# Stepwise substitutions in a minibinder against an ImmA/IrrE family metallo-endopeptidase

The target was an ImmA/IrrE family metallo-endopeptidase from Bifidobacterium indicum.

Target sequence: MRTTGTTYQPTRNSYDAFLLEAEQLGVGVKERNLGSGLCGFYLDQVKTIVIDGNLFDFQKRCVLCHELCHARYRDTGISLMVSKEETRARRETALRLIDPESYKTAELAYDGDLFQMASELNVTFQVLKDFQKLLVMDKGIIYRTLR

Starting binder sequence: PEKLIRNIRLLLILVHALENGDEELIKIMVSAIKAIFKDSSKEEREAMLKAIQVFKKNAGKEVAEQLEKLYEELKKQ

The two are predicted to dock like this:
Amino acid sequence: MRTTGTTYQPTRNSYDAFLLEAEQLGVGVKERNLGSGLCGFYLDQVKTIVIDGNLFDFQKRCVLCHELCHARYRDTGISLMVSKEETRARRETALRLIDPESYKTAELAYDGDLFQMASELNVTFQVLKDFQKLLVMDKGIIYRTLR
Amino acid sequence: PEKLIRNIRLLLILVHALENGDEELIKIMVSAIKAIFKDSSKEEREAMLKAIQVFKKNAGKEVAEQLEKLYEELKKQ
């Protein structure tokens, strides 16, 4: 078996790991000033993800993960309202970014304090709330993982 | 429907880019809008052209001029 121990490998599910994933999909990632009200989007027509450059690093990580879901499925909509594409992207983002064991530890450590838990898990409130919603609604996957 | 809302959103982002003189973002948005227009039905094309005129009417002079250029380029297709 050949080893390539000198190849840089970013931490799993880090921003840099997601940048490599975008590259593998042939998708460009650009950080631009988008103003208020829009954190990022994916344009399948030009294979480009745009992320608001004014976000904090943890927000950029969550946004890039979300837009990568749209890129993988070649979604053509810009996220505006609850849709099947947006629901899928939010579900997949929450499940990728929150490890169930880490969630359990954080919930016990902080007595369910959303701010402290989101900070510990390095995610936005929205991603954390999406994960919590999945615990209630998708008993088969989330429930099994937490036990 | 969802396509109309998407197209309105794309135009809003383009207007933002034009107002800020963000040339890279302008290129991205114009390229996406042209590609969408090419693949759109006659009704969708007409709706997009109408939306551009609405944004032009409410824009400052410089942005309105750029929106008119886009409108004319799209009509030629």
């Amino acid at each position: 078996m050949r080893t390539t121990g000198t190849t840089y490998q970013p931490t799993r599910n880090s921003y840099d790991a997601f940048l490599l994933e975008a590259e593998q999909l042939g998708v460009g990632v650009k950080e631009r000033n988008l103003g208020s009200g829009l954190c990022g989007f994916y344009l399948d027509q030009v294979k480009t993800i745009v992320i608001d450059g004014n976000l904090f690093d943890f927000q950029k990580r969550c946004v890039l993960c979300h837009e990568l879901c749209h890129a993988r499925y070649r979604d053509t909509g810009i996220s505006l309202m609850v849709s099947k594409e947006e629901t899928r992207a939010r579900r997949e983002t929450a499940l990728r970014l929150i490890d169930p064991e880490s969630y359990k530890t954080a919930e016990l450590a902080y007595d369910g304090d959303l701010f402290q838990m989101a900070s510990e898990l390095n995610v936005t409130f929205q991603v954390l709330k999406d994960f919590q919603k999945l615990l209630v609604m998708d008993k088969g996957i989330i429930y099994r993982t937490l036990r | 429907p969802e396509k109309l809302i998407r197209n309105i959103r794309l135009l809003l982002i383009l207007v933002h880019a034009l107002e800020n003189g963000d040339e890279e973002l302008i290129k991205i948005m114009v390229s996406a809008i042209k590609a969408i227009f090419k693949d759109s039905s006659k009704e969708e094309r007409e709706a997009m052209l109408k939306a551009i005129q609405v944004f032009k009417k409410n824009a400052g002079k410089e942005v309105a001029e750029q929106l008119e250029k886009l409108y004319e380029e799209l009509k030629k297709q």

All structures and binding outcomes here were predicted computationally, and none was measured in an experiment.

## 1. R9L

R9, in the binder's first helix, lay against target L80 and was replaced with leucine. The predicted result was a gain in binding over the starting design.

L9 kept the contact with target L80 and added target I78, while binder R6 gained a hydrogen bond to the backbone of target T76. A compact, nonpolar side chain probably suited these greasy loop residues better than a long, charged one. R9L was carried forward, making this mutant the best design so far.

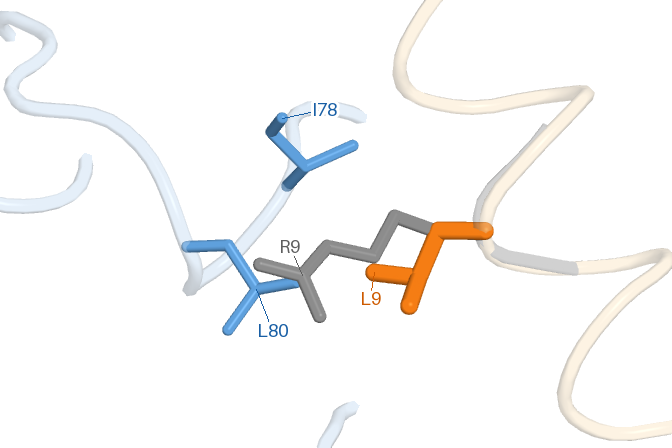
Close-up of R9L with target I78 and L80, showing the old side chain in gray, the new one in orange and the target's residues in blue. Throughout, dashed lines are the polar contacts of just the one model drawn; a bond that most other predictions lack is treated as absent in the text.

## 2. I5L

Binder I5, one helical turn earlier, touched target M81. Its leucine mutant was predicted to bind on par with the best design so far.

L5 made no lasting contact with the target. Since losing the contact had no apparent cost, it probably contributed little. I5 was retained.

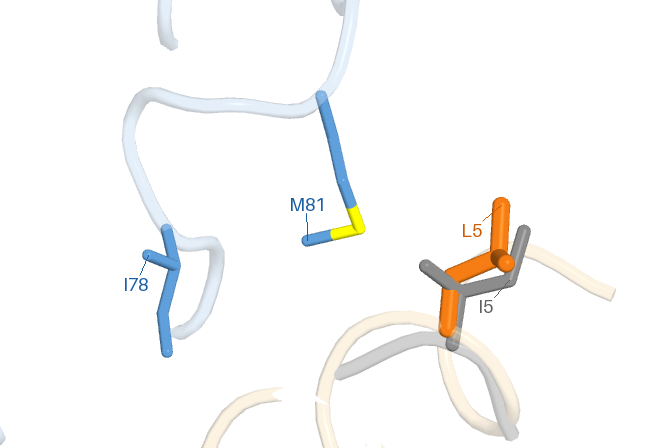
Close-up of I5L with target I78 and M81.

## 3. H16R

Further along the first helix, binder H16 hydrogen-bonded to the backbone of target N33 and rested against target L34. With H16R in place, the binder was expected to bind about as well as the best design so far.

R16 bonded to the backbone of target L34 instead. Both side chains can donate hydrogen bonds, so one link to this loop may simply have stood in for another. H16 stayed.

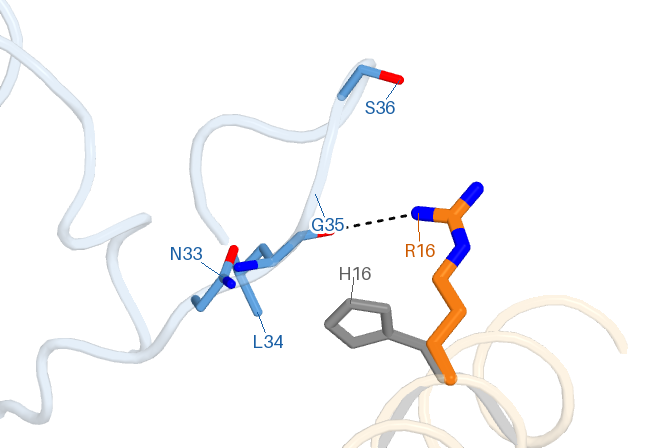
Close-up of H16R with target N33, L34, G35 and S36.

## 4. L10I

L10, in the binder's first helix, only grazed target L43 in the best design so far. In the L10I mutant, predicted recognition of the target was intact, but no better.

I10 sat against target L43 and I78. The two isomers are equally large and both nonpolar, and either shape seemed acceptable here. The substitution was not kept.

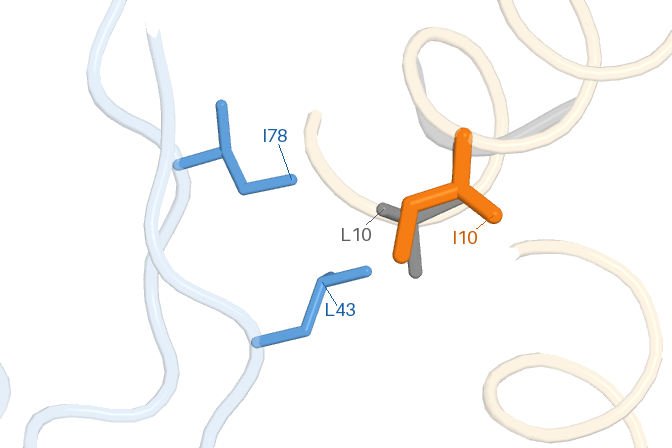
Close-up of L10I with target L43 and I78.

## 5. R6M

Binder R6, in the first helix, hydrogen-bonded to the backbone of target T76 and leaned on target I78. The R6M mutant's modelled grip was no tighter or looser than before.

M6 touched target G77 without a hydrogen bond, and binder I5 lost contact with target M81. The arginine's charge and hydrogen bond thus appeared to offer little net benefit. R6 remained.

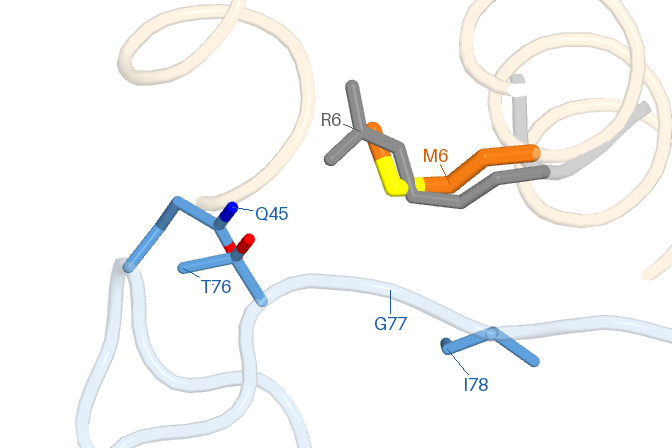
Close-up of R6M with target T76, G77 and I78.

## 6. E24V

E24, in the binder's second helix, formed salt bridges with K30 and R32 on a target strand and also lay against that arginine. E24V yielded a binder predicted to hold the target about as firmly as the best design so far.

V24 still touched target R32 but could form no salt bridges. Exposed charge pairs often contribute little because water competes for both partners, which may explain the tolerance. E24 was retained.

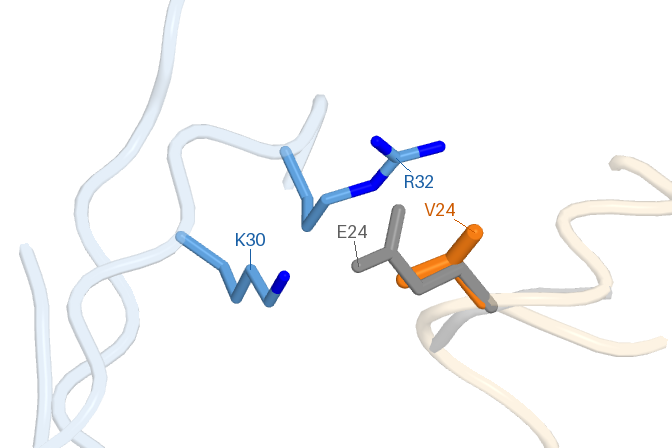
Close-up of E24V with target K30 and R32.

## 7. L9K

Binder L9, which nestled against target I78 and L80, was changed to lysine. The computed result was a loss of binding relative to the best design so far.

K9 touched target I78 and S79 but not L80. The contact between binder I5 and target M81 disappeared, as did binder R6's hydrogen bond to target T76. Leucine had now outperformed both arginine and lysine, suggesting that this spot favored a nonpolar side chain over a positive one. L9 stayed.

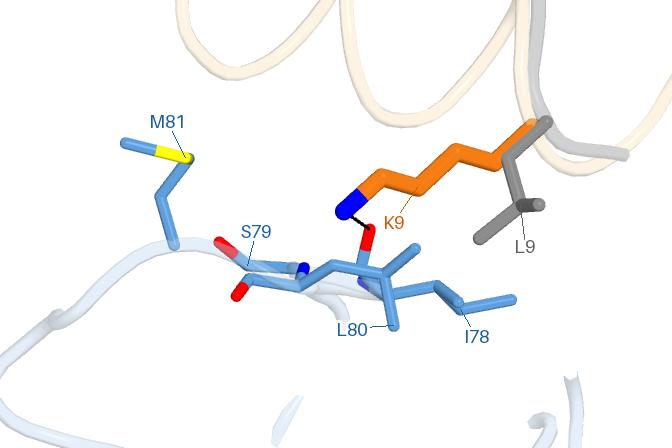
Close-up of L9K with target I78, S79, L80 and M81.

## 8. R6K

Binder R6, with its hydrogen bond to the target T76 backbone and its contact with target I78, was next replaced with lysine. The mutant was predicted to be roughly level with the best design so far.

K6 only brushed those residues. As with methionine, giving up the arginine's interactions cost nothing evident, again implying that they were dispensable. R6K was not adopted.

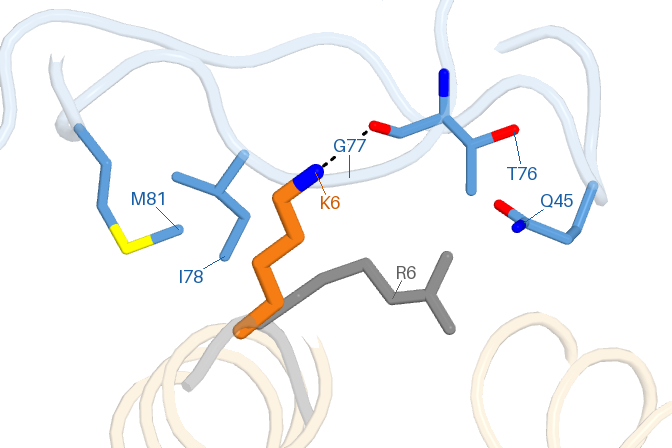
Close-up of R6K with target T76, G77 and I78.

## 9. M29F

M29, in the binder's second helix, rested on the target's strand residues F41 and L43. With phenylalanine in its place, the binder was expected to bind worse than the best design so far.

F29 reached the same residues, and binder L25 gained a contact with target L34. However, binder I28 lost target T48, and binder A32 lost target L43. The rigid ring may have been too bulky, shifting the helix at its neighbors' expense. M29 was kept.

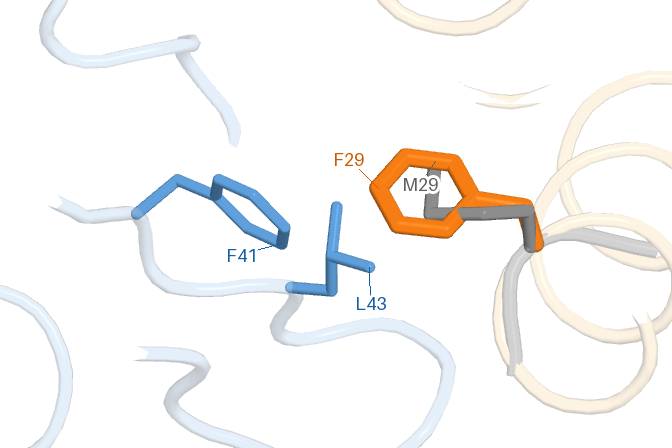
Close-up of M29F with target F41 and L43.

## 10. L25I

Binder L25, one turn earlier in that helix, lay against target R32. In the L25I mutant, predicted recognition was far poorer than in the best design so far.

I25 touched target R32 and V50, but binder H16 lost its hydrogen bond to target N33, and binder I28 lost target K30 and T48. Isoleucine branches at the beta carbon, right beside the backbone, which may have disturbed how both helices sat on the target. L25 stayed.

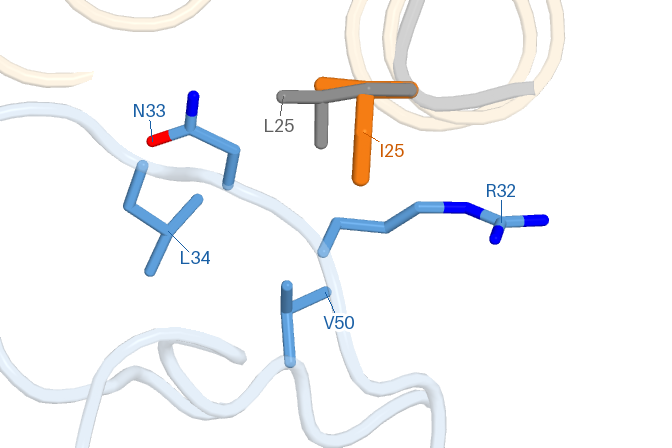
Close-up of L25I with target R32, N33, L34 and V50.

## 11. M29I

Binder M29, the partner of target F41 and L43, was then changed to isoleucine. This mutant's modelled grip matched that of the best design so far.

I29 touched only target F41, while binder L10 settled against target L43, perhaps compensating. Taken with M29F, this suggested room for a medium-sized aliphatic side chain, but less for an aromatic ring. M29 remained.

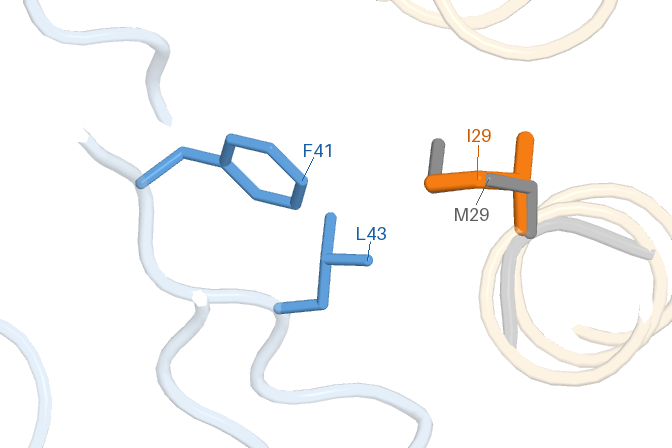
Close-up of M29I with target F41 and L43.

## 12. E2I

E2, at the start of the binder's first helix, had no persistent contact with the target. E2I yielded a binder predicted to hold on about as firmly as the best design so far.

I2 did not engage the target either, so the added nonpolar surface presumably had nothing to bury itself against. The substitution was dropped.

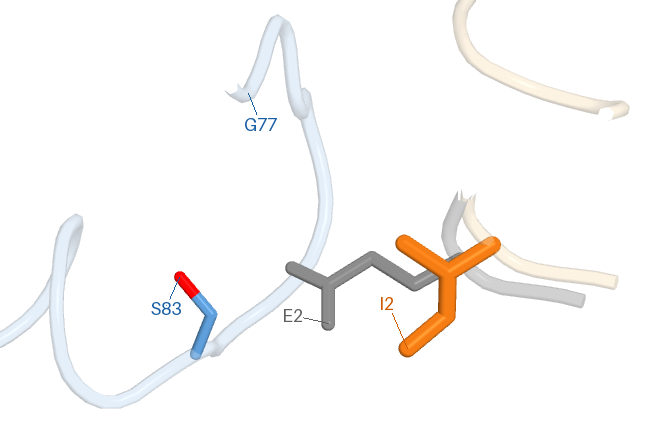
Close-up of E2I with target G77 and S83.

## 13. I5R

Binder I5, which touched target M81, was replaced with arginine. The predicted result was parity with the best design so far.

R5 also lay against target M81, possibly using the nonpolar stem of its side chain. With isoleucine, leucine and arginine all faring alike, the position seemed permissive. I5 was kept.

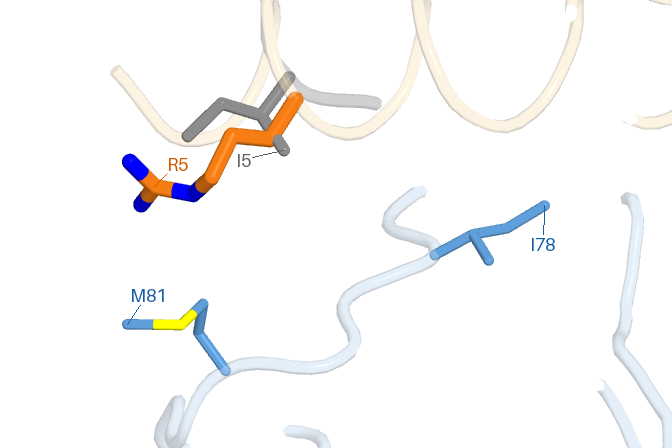
Close-up of I5R with target I78 and M81.

## 14. D22Y

D22, in the loop between the binder's first two helices, formed a salt bridge with target R32. The D22Y mutant was predicted to bind far more loosely than the best design so far.

The mutant could not be placed on the target with confidence, so its contacts offered no explanation. Losing the salt bridge may have mattered, but the bulky tyrosine could also have crowded the site or upset the binder's loop. D22 was retained.

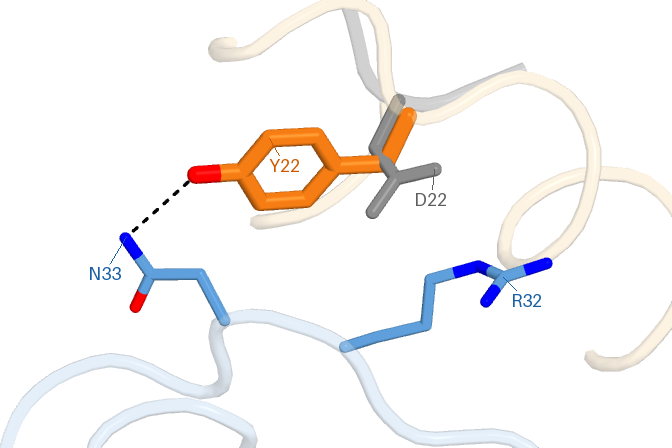
Close-up of D22Y with target R32 and N33.

## 15. I28V

I28, in the binder's second helix, contacted target K30 and T48. With I28V in place, the binder was expected to bind much like the best design so far.

V28, one carbon smaller, kept target K30 but no longer reached T48. That contact alone therefore seemed unimportant. I28 stayed.

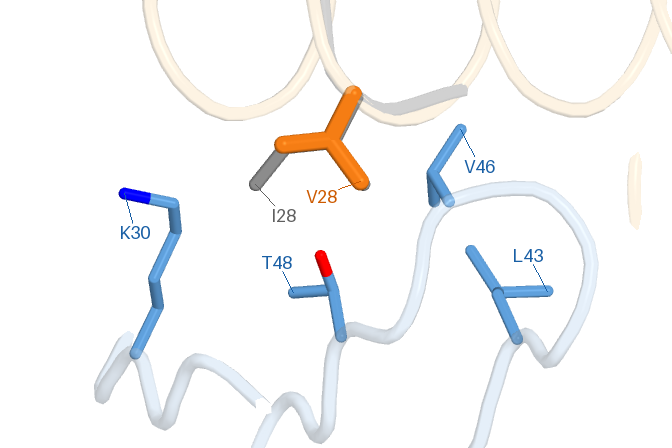
Close-up of I28V with target K30, L43, V46 and T48.

## 16. L25V

Binder L25, lying against target R32, was changed to valine. In this mutant, computed recognition was much poorer than in the best design so far.

V25 still touched target R32, but binder R6 and H16 lost their hydrogen bonds to the target backbone, and binder I28 lost target K30. Valine shares isoleucine's beta branch, and both disrupted contacts elsewhere. Leucine's shape, or its greater ease in a helix, probably mattered beyond being nonpolar. L25 was kept.

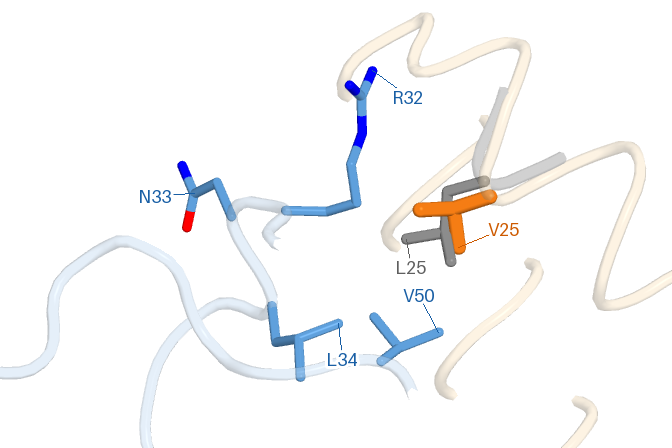
Close-up of L25V with target R32, N33, L34 and V50.

## 17. R6D

Binder R6, still bonded to the backbone of target T76 and touching target I78, was replaced with aspartate. The mutant's predicted grip was tighter than that of the best design so far.

D6 sat against target G77 and I78 and hydrogen-bonded to the backbone of target I78 and S79. Removing the positive charge was unlikely to be the whole reason, since methionine had brought no gain. More plausibly, the short carboxylate was well placed to accept hydrogen bonds from the loop's backbone NH groups. R6D was carried forward alongside R9L.

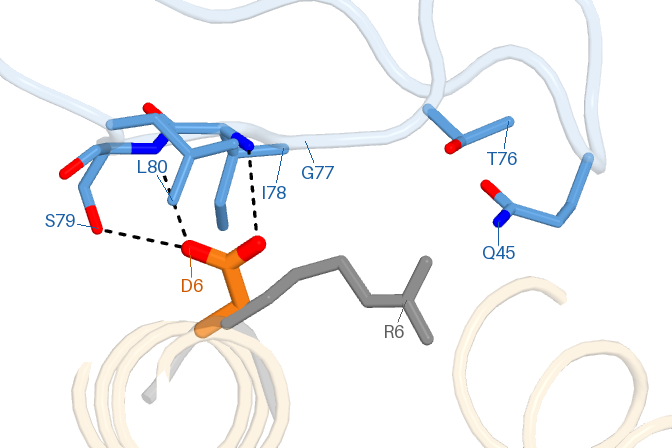
Close-up of R6D with target T76, G77, I78 and S79.

## 18. E62A

E62, in the binder's fourth helix, made no regular contact with the target. E62A yielded a binder predicted to hold the target as firmly as the best design so far.

A62 made none either, and the position was probably too remote to matter. E62 remained.

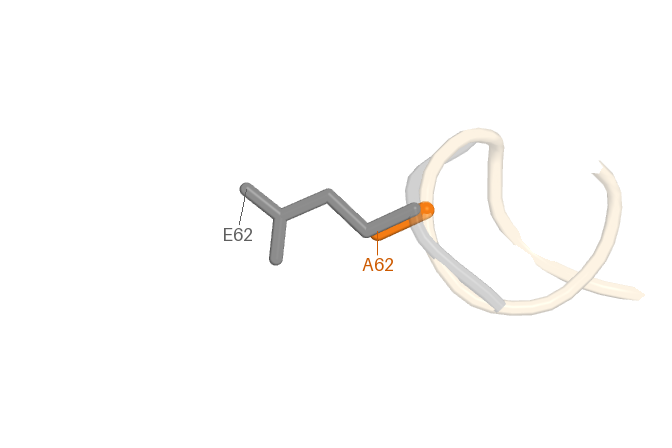
Close-up of E62A, with no target residue near enough to be drawn.

## 19. E2R

Binder E2, which lacked a stable target contact, was changed to arginine. The predicted result was a gain in binding over the best design so far.

R2 made only glancing contact with target S79, V82, S83 and E85, too little to explain the gain firmly. Reversing the charge near target E85 may have added an attraction that isoleucine could not supply. E2R was kept.

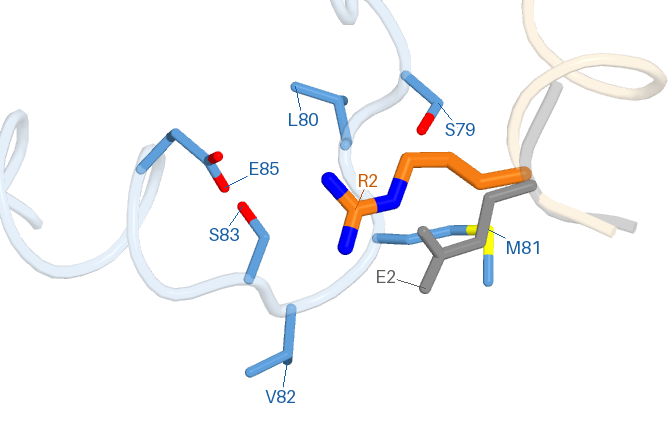
Close-up of E2R with target S79, V82, S83 and E85.

## The final design

The best design overall combined R9L, R6D and E2R, all in the first helix. It was predicted to bind far better than the starting design, with a confidently modelled interface.

Final binder sequence: PRKLIDNILLLLILVHALENGDEELIKIMVSAIKAIFKDSSKEEREAMLKAIQVFKKNAGKEVAEQLEKLYEELKKQ

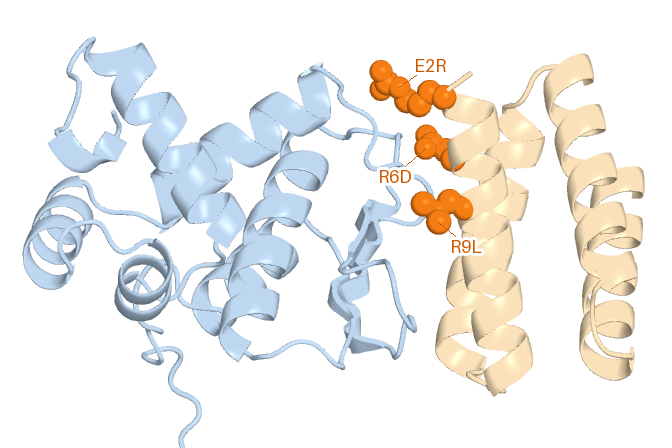
The whole final complex, with the target in pale blue, the binder in pale orange and the side chains that differ from the start as orange spheres.

## What this target wants from a binder

Along the target loop around I78, the predictions favored aspartate at binder position 6 to hydrogen-bond with the backbone, and leucine at position 9 for nonpolar packing. They also favored arginine at position 2, possibly for its charge.

On the target's strands, they favored leucine at binder position 25 and aspartate at 22, both against target R32, and methionine or isoleucine at 29 against target F41. Binder position 10 accepted either leucine or isoleucine, and 16 accepted histidine or arginine as a hydrogen-bonding partner. Binder I13, A32, A35 and I36 completed the interface but were never varied.

The predictions argued against positive side chains at binder position 9, beta-branched ones at 25, tyrosine at 22 and phenylalanine at 29. Positions 5, 24 and 28 tolerated the substitutions tried even when contacts vanished, so a contact in the model did not by itself mark a residue as important.